# Designing a minibinder against a cold-shock domain

The target is a cold-shock DNA-binding domain protein from Gammaproteobacteria.

Target sequence: MHHGSVKWFNNAKGYGFIVSEDFNEDLFIHYSAINVEGYKTLKAGQAVTFDVEPGERGLHAIEINPISTEVNNKPPANENLLKEEPKKETQPA

Starting binder sequence: SEAIEAMLEKLFRKFGVSPRLQRKVWQFADVDESELRAKGYSPEEILRKLRRDVKEFIREYLAANQ

Predicted starting complex, target first:
């Protein structure tokens, strides 16, 4: 899974491009690859997650998911594990 | 198809399309053709409409990268 943002998207025609630090070129997207029900629109600057699939025509951006709220910054999720963080001994396992 | 490939080749020469953009045009063309076929257009109509759609795609891409 990769993160990127919409460079531009033509909502009338259903295509556009995303950019991601993981790639050295714009990635083509089509509305059919947007992984949402109903409204399949994007705006320039829209944060997205996506996967890539190799093909004869290069990488195919697939499973495109708009991120309309804050980036998926979950709280520190190791609360249970932290309770045993005190360095008593080395008993990982 | 051979007909689509020949059409795209001509457009690539007409617009001076870079190899990188050529791959992106192919990605678009594959999806657009699939949608046109799903709408029930004949092969001849698909080729004509796809040519129009690809020309618009290339123009928009080039304009956006000004």

All structures and binding outcomes described here come from computation, and none has been measured.

## Step 1: V31H

What happens when histidine replaces V31 in the binder's second helix?

V31H is predicted to be harmless, with no clear gain. Valine rests against target H30, and histidine simply takes over that contact. The starting sequence remains the working design, on which the next change is made.

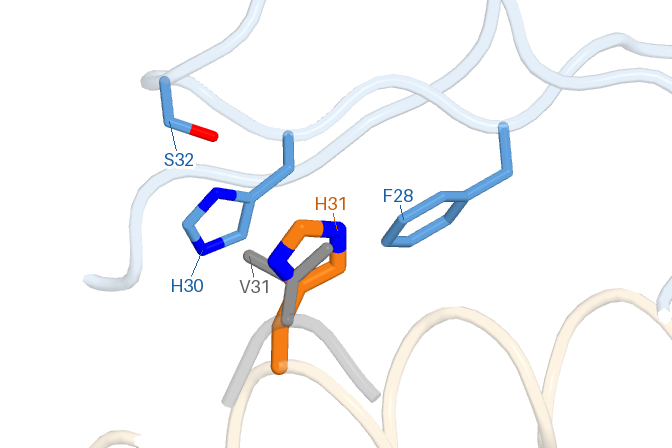
V31H beside target F28, H30 and S32, with the old side chain in gray, the new one in orange and target residues in blue. Only one of the repeated predictions is pictured each time, with dashes for its possible hydrogen bonds; the text counts only contacts that most of the models share.

## Step 2: F28L+E60M+Y61F

How does the binder fare with F28L+E60M+Y61F, spanning its second and third helices?

Predicted binding is weaker, and the changes are dropped. In the working design, binder F28 meets target Y15 and F28, E60 hydrogen-bonds to target N10 and Y15, and Y61 touches target F17. The variant gives up a ring, a carboxylate and a hydroxyl, but it cannot be placed reliably, and no single loss can be blamed.

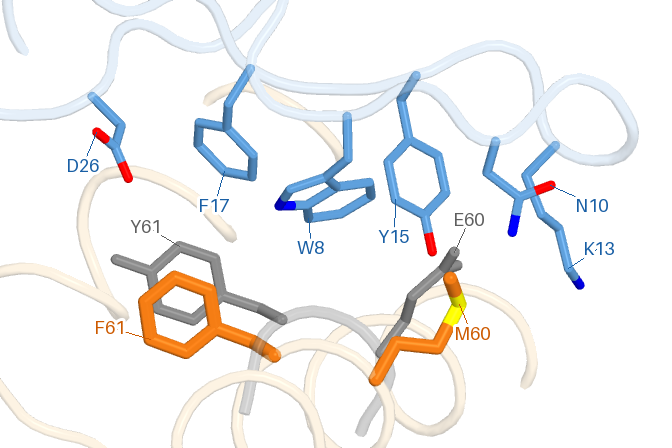
E60M and Y61F with target W8, N10, K13, Y15, F17 and D26.

## Step 3: R20N+F57I+N65Y

What does R20N+F57I+N65Y do?

The set is computed to be unfavorable and is not kept. It replaces R20, which forms a salt bridge with target E25; F57, which lies against target Y15, F17 and F28; and the loop residue N65, which hydrogen-bonds to target K7. The new contacts are uncertain, so any of these changes could be responsible.

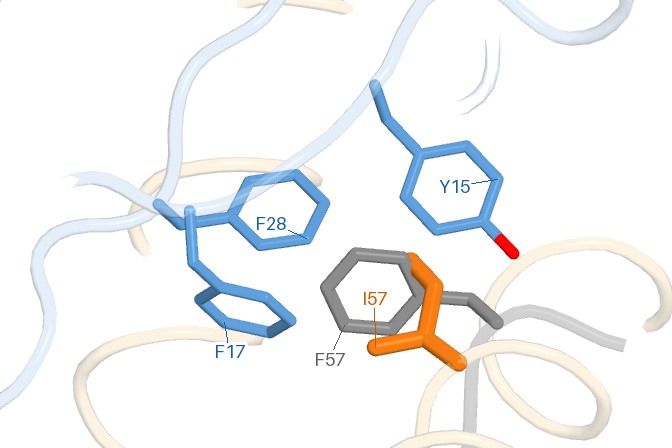
F57I among target Y15, F17 and F28.

## Step 4: F28Y+F57Y+E60L

Where does F28Y+F57Y+E60L rank against the working design?

It ranks far lower and is discarded, with no dependable bound arrangement. Both binder phenylalanines facing the target's aromatic patch gain a hydroxyl, while leucine cannot reproduce E60's hydrogen bonds to target N10 and Y15. Crowding or lost polar bonds might explain the result.

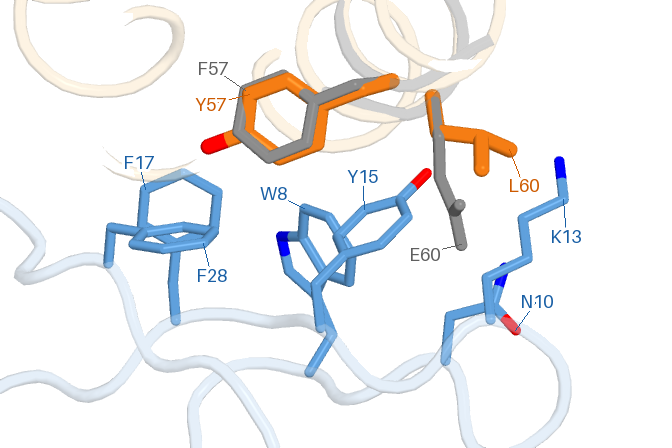
F57Y and E60L laid onto the earlier design's pose, near target W8, N10, Y15, F17 and F28.

## Step 5: Y61K

Can lysine stand in for Y61 in the binder's third helix?

Y61K is predicted to be harmful, so tyrosine stays. Its ring sits against target F17, whereas the lysine variant has no trustworthy placement. A flexible, charged side chain is probably a poor partner for that flat, nonpolar surface.

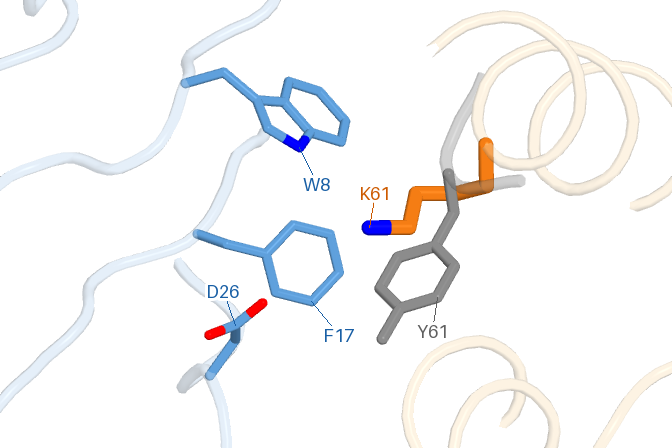
Y61K near target W8, F17 and D26.

## Step 6: D30N

What follows when D30N removes a negative charge from the binder's second helix?

Predicted binding is about the same, and D30 is retained. Its salt bridge with target R57 gives way to a glancing contact. Elsewhere, binder R20 loses its bridge to target E25, while binder Q27 gains contact with target H60. Neither charge pair appears essential.

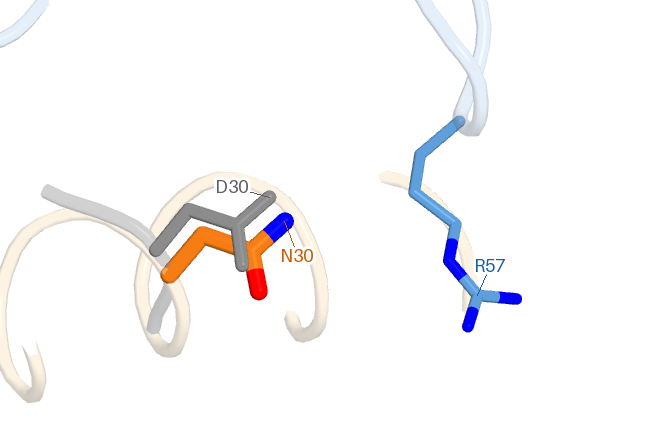
D30N beside target R57.

## Step 7: D30E

Does a longer acid at the same binder position make a difference?

D30E is predicted to be tolerated, without an advantage that would carry it forward. Aspartate both packs against target R57 and pairs with its charge, while glutamate keeps only the salt bridge. Close packing here seems to matter little.

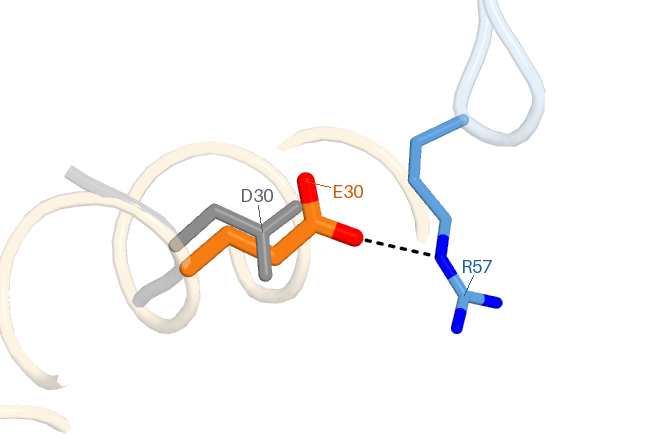
D30E facing target R57.

## Step 8: R23K

How does lysine compare with R23 in the binder's second helix?

R23K ranks about level with the working design, which stays as it is. Arginine bridges to target E25 and leans on target R57, whereas lysine only grazes R57. Binder Q27 gains contact with target H60, and binder E60 loses its packing against target Y15. These shifts may be minor or may offset one another.

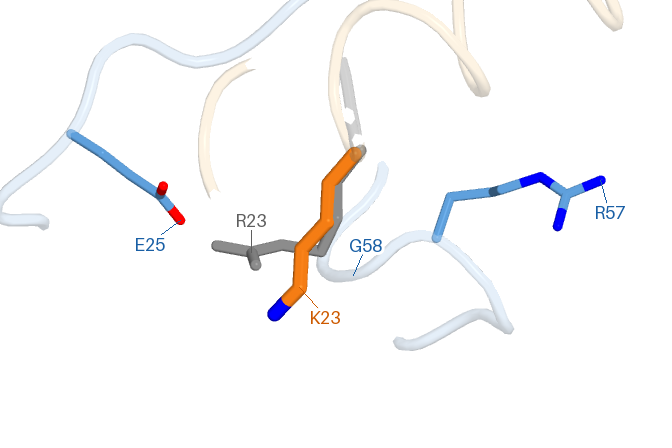
R23K with target E25, R57 and G58.

## Step 9: A64H

What is the effect of A64H, near the end of the binder's third helix?

The change is predicted to be helpful and enters the working design. Both alanine and histidine touch target W8, so the partner is the same. Histidine's ring plausibly covers more of the tryptophan's broad surface than a methyl group can.

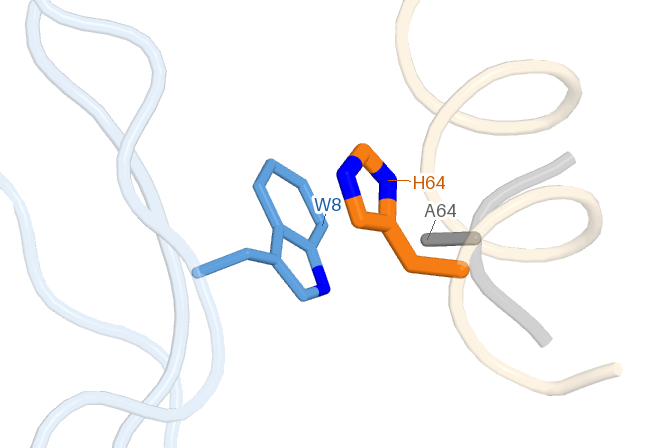
A64H beside target W8.

## Step 10: E56Q

What comes of turning the acid E56 into an amide in the binder's third helix?

E56Q is computed to be neutral and is not adopted. The salt bridge with target K13 becomes a hydrogen bond, and binder K24 gains a salt bridge with target D26. An uncharged polar partner for K13 appears sufficient.

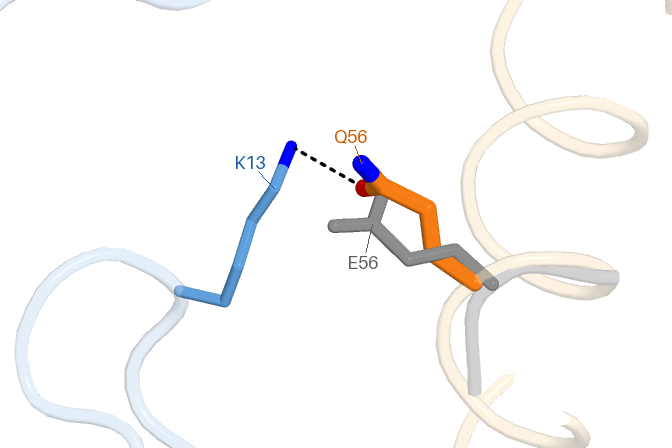
E56Q next to target K13.

## Step 11: E60P

How does the binder respond to proline at position 60?

E60P is predicted to be severely damaging, and glutamate stays. E60 nestles against target W8, N10 and Y15, hydrogen-bonding to N10 and Y15. Proline's side chain cannot make those bonds and may distort the third helix, though the modelled complex is too uncertain to show which matters more.

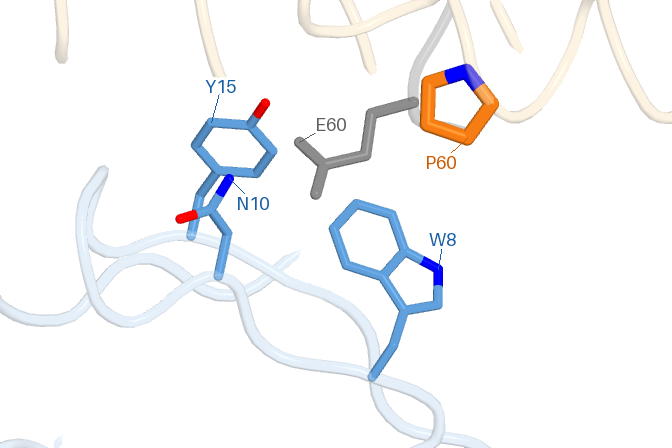
E60P overlaid on the earlier design's pose, with target W8, N10 and Y15.

## Step 12: F28W+D30R+E60D

What is the net result of a larger ring, a reversed charge and a shorter acid in F28W+D30R+E60D?

Predicted binding is essentially unchanged, and the set is left behind. Tryptophan keeps the contacts with target Y15 and F28 and also reaches target H30. Binder position 30 switches its salt bridge from target R57 to target E56. Aspartate preserves the hydrogen bonds to target N10 and Y15, though it no longer packs against N10.

Binder R20 also loses its bridge to target E25, and binder Q27 its packing against target R57, so gains and losses may cancel.

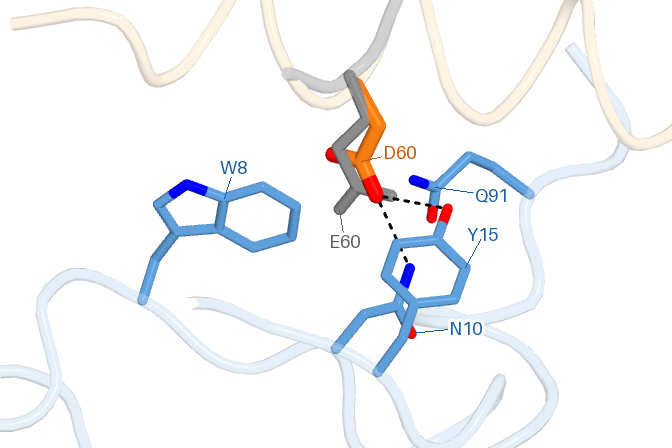
E60D with target W8, N10, Y15 and Q91.

## Step 13: K24Y

What happens when tyrosine replaces K24 in the binder's second helix?

Predicted binding is stronger, and K24Y joins A64H in the working design. Like lysine, tyrosine contacts target F17 and D26 and hydrogen-bonds to the D26 backbone. The salt bridge with target E25 disappears, as do some contacts made by binder R20, R23 and E35. The contacts alone do not explain the gain, but a rigid ring may fit against F17 better than a flexible chain.

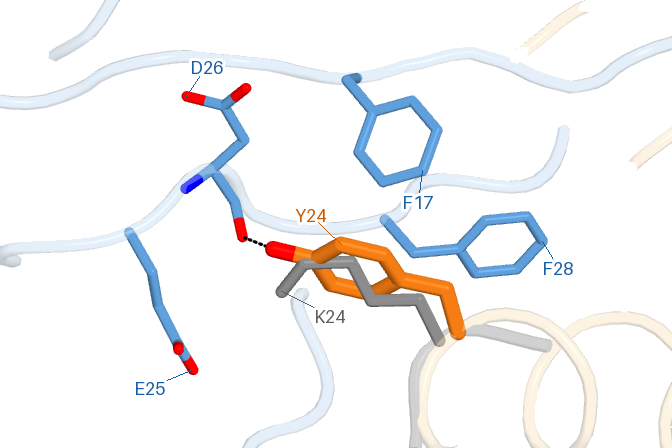
K24Y among target F17, E25, D26 and F28.

## Step 14: F28I

Can isoleucine do the job of binder F28?

F28I is computed to be highly unfavorable and is rejected. Isoleucine still touches target Y15 and F28, but packing is lost elsewhere: binder Y24 with target D26, binder Q27 with target R57, and binder E60 with target Y15. A flat ring here may seat the whole interface in a way that a branched side chain cannot.

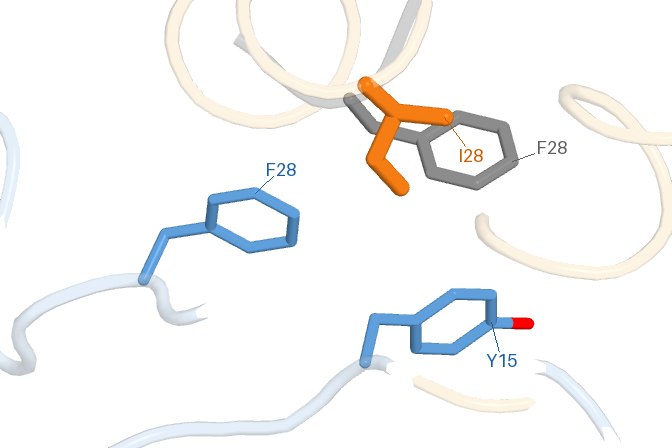
Binder F28I beside target Y15 and F28.

## Step 15: Y61W

Does a larger ring at binder position 61 alter the outcome?

Y61W is predicted to be harmless but no better, so Y61 remains. Tryptophan lies against target F17 as tyrosine does. Together with the lysine result, this suggests that an aromatic face matters more than its size.

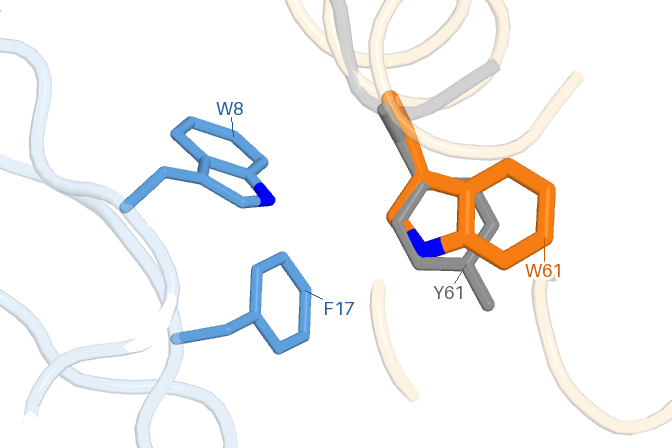
Y61W with target W8 and F17.

## Step 16: Y61P

What about proline at that position?

Y61P ranks far lower and is set aside. No reliable complex emerges. Proline removes the aromatic ring that meets target F17 and lacks the backbone NH used in helical hydrogen bonding, so both packing and helix shape probably suffer.

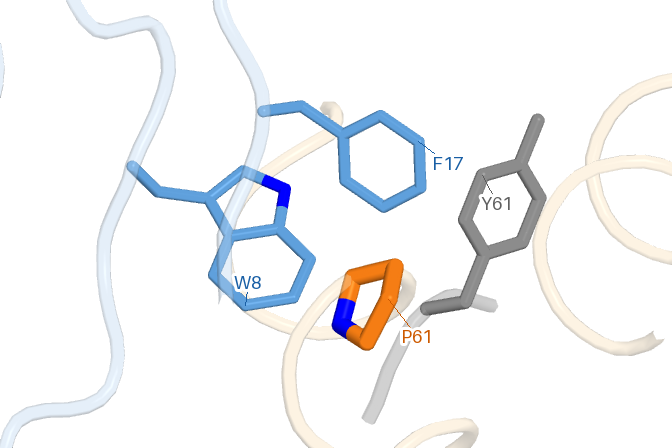
Y61P near target W8 and F17.

## Step 17: F57Q

How does glutamine fare in place of F57 in the binder's third helix?

With F57Q, predicted binding is much weaker, and phenylalanine is kept. F57 fits against the cluster of target Y15, F17 and F28, while glutamine's contacts cannot be assigned with confidence. A polar amide is likely a poor match for this aromatic surface.

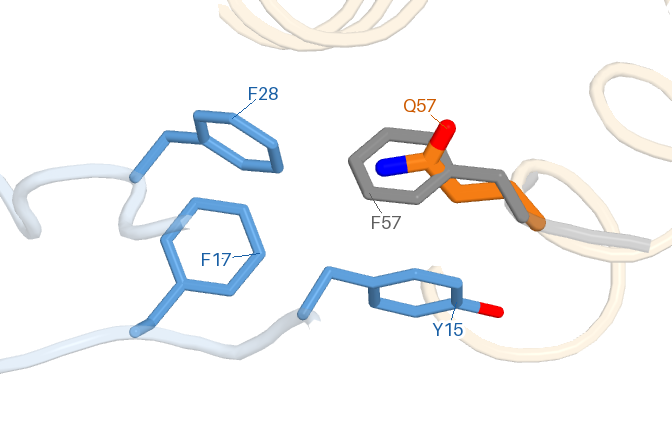
F57Q superimposed on the earlier design's pose, with target Y15, F17 and F28.

## Step 18: E56D

What does shortening the acid at binder position 56 do?

E56D is predicted to be tolerated, leaving the rank similar and the working design unchanged. Glutamate forms a salt bridge with target K13, whereas aspartate merely brushes target K13 and Y15. As with E56Q, the bridge seems dispensable.

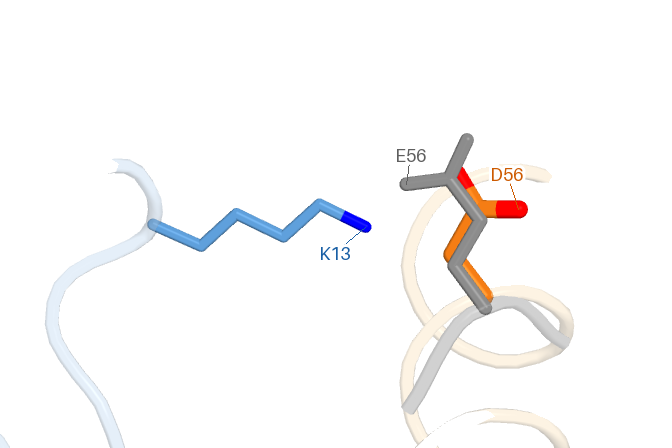
E56D beside target K13.

## Step 19: E2M+F28Y+V31H

How does E2M+F28Y+V31H compare with the working design?

The combination is predicted to be advantageous and is carried forward. Binder position 2, in the first helix, has no lasting target contact before or after. Y28 preserves the packing against target Y15 and F28, H31 adds a hydrogen bond to its contact with target H30, and binder Q27 gains contact with target H60.

The new bond may contribute, but V31H alone made no clear difference earlier, and no single change can take the credit. F28Y also appeared in step 4, so its effect cannot be read from either combination.

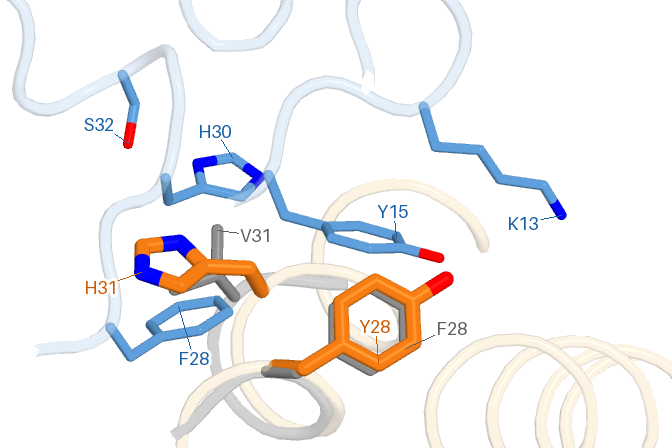
Binder F28Y and V31H with target K13, Y15, F28, H30 and S32.

## What this target wants from a binder

The best design overall carries E2M+K24Y+F28Y+V31H+A64H. It ranks far higher than the start, and its interface is predicted with confidence.

Final binder sequence: SMAIEAMLEKLFRKFGVSPRLQRYVWQYADHDESELRAKGYSPEEILRKLRRDVKEFIREYLAHNQ

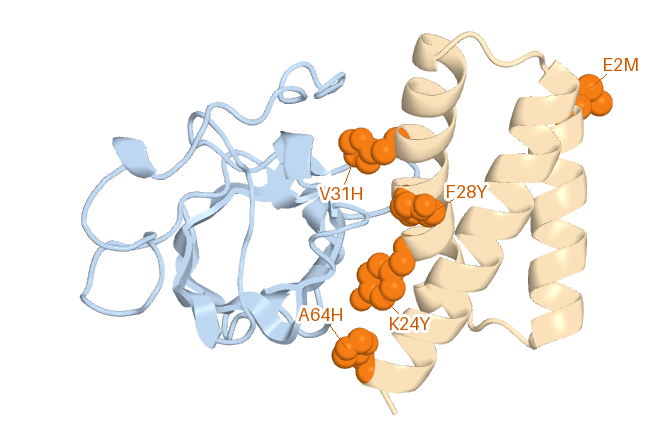
The whole final complex, with the target in pale blue, the binder in pale orange and side chains that differ from the start as orange spheres.

The predictions favor covering target W8, Y15, F17 and F28 with rings from the binder's second and third helices. That means phenylalanine at binder position 57, an aromatic residue at 28, tyrosine or tryptophan at 61, tyrosine at 24 and histidine at 64.

Among polar contacts, they favor an acid at binder position 60 that hydrogen-bonds to target N10 and Y15. Glutamate serves, and aspartate is tolerated in combination. Histidine at binder position 31 can bond to target H30, although its own benefit is unproven. The salt bridges from binder positions 23, 30 and 56 can each be given up at little predicted cost.

The predictions argue against proline at binder positions 60 and 61, and against trading the central rings for isoleucine at 28, glutamine at 57 or lysine at 61.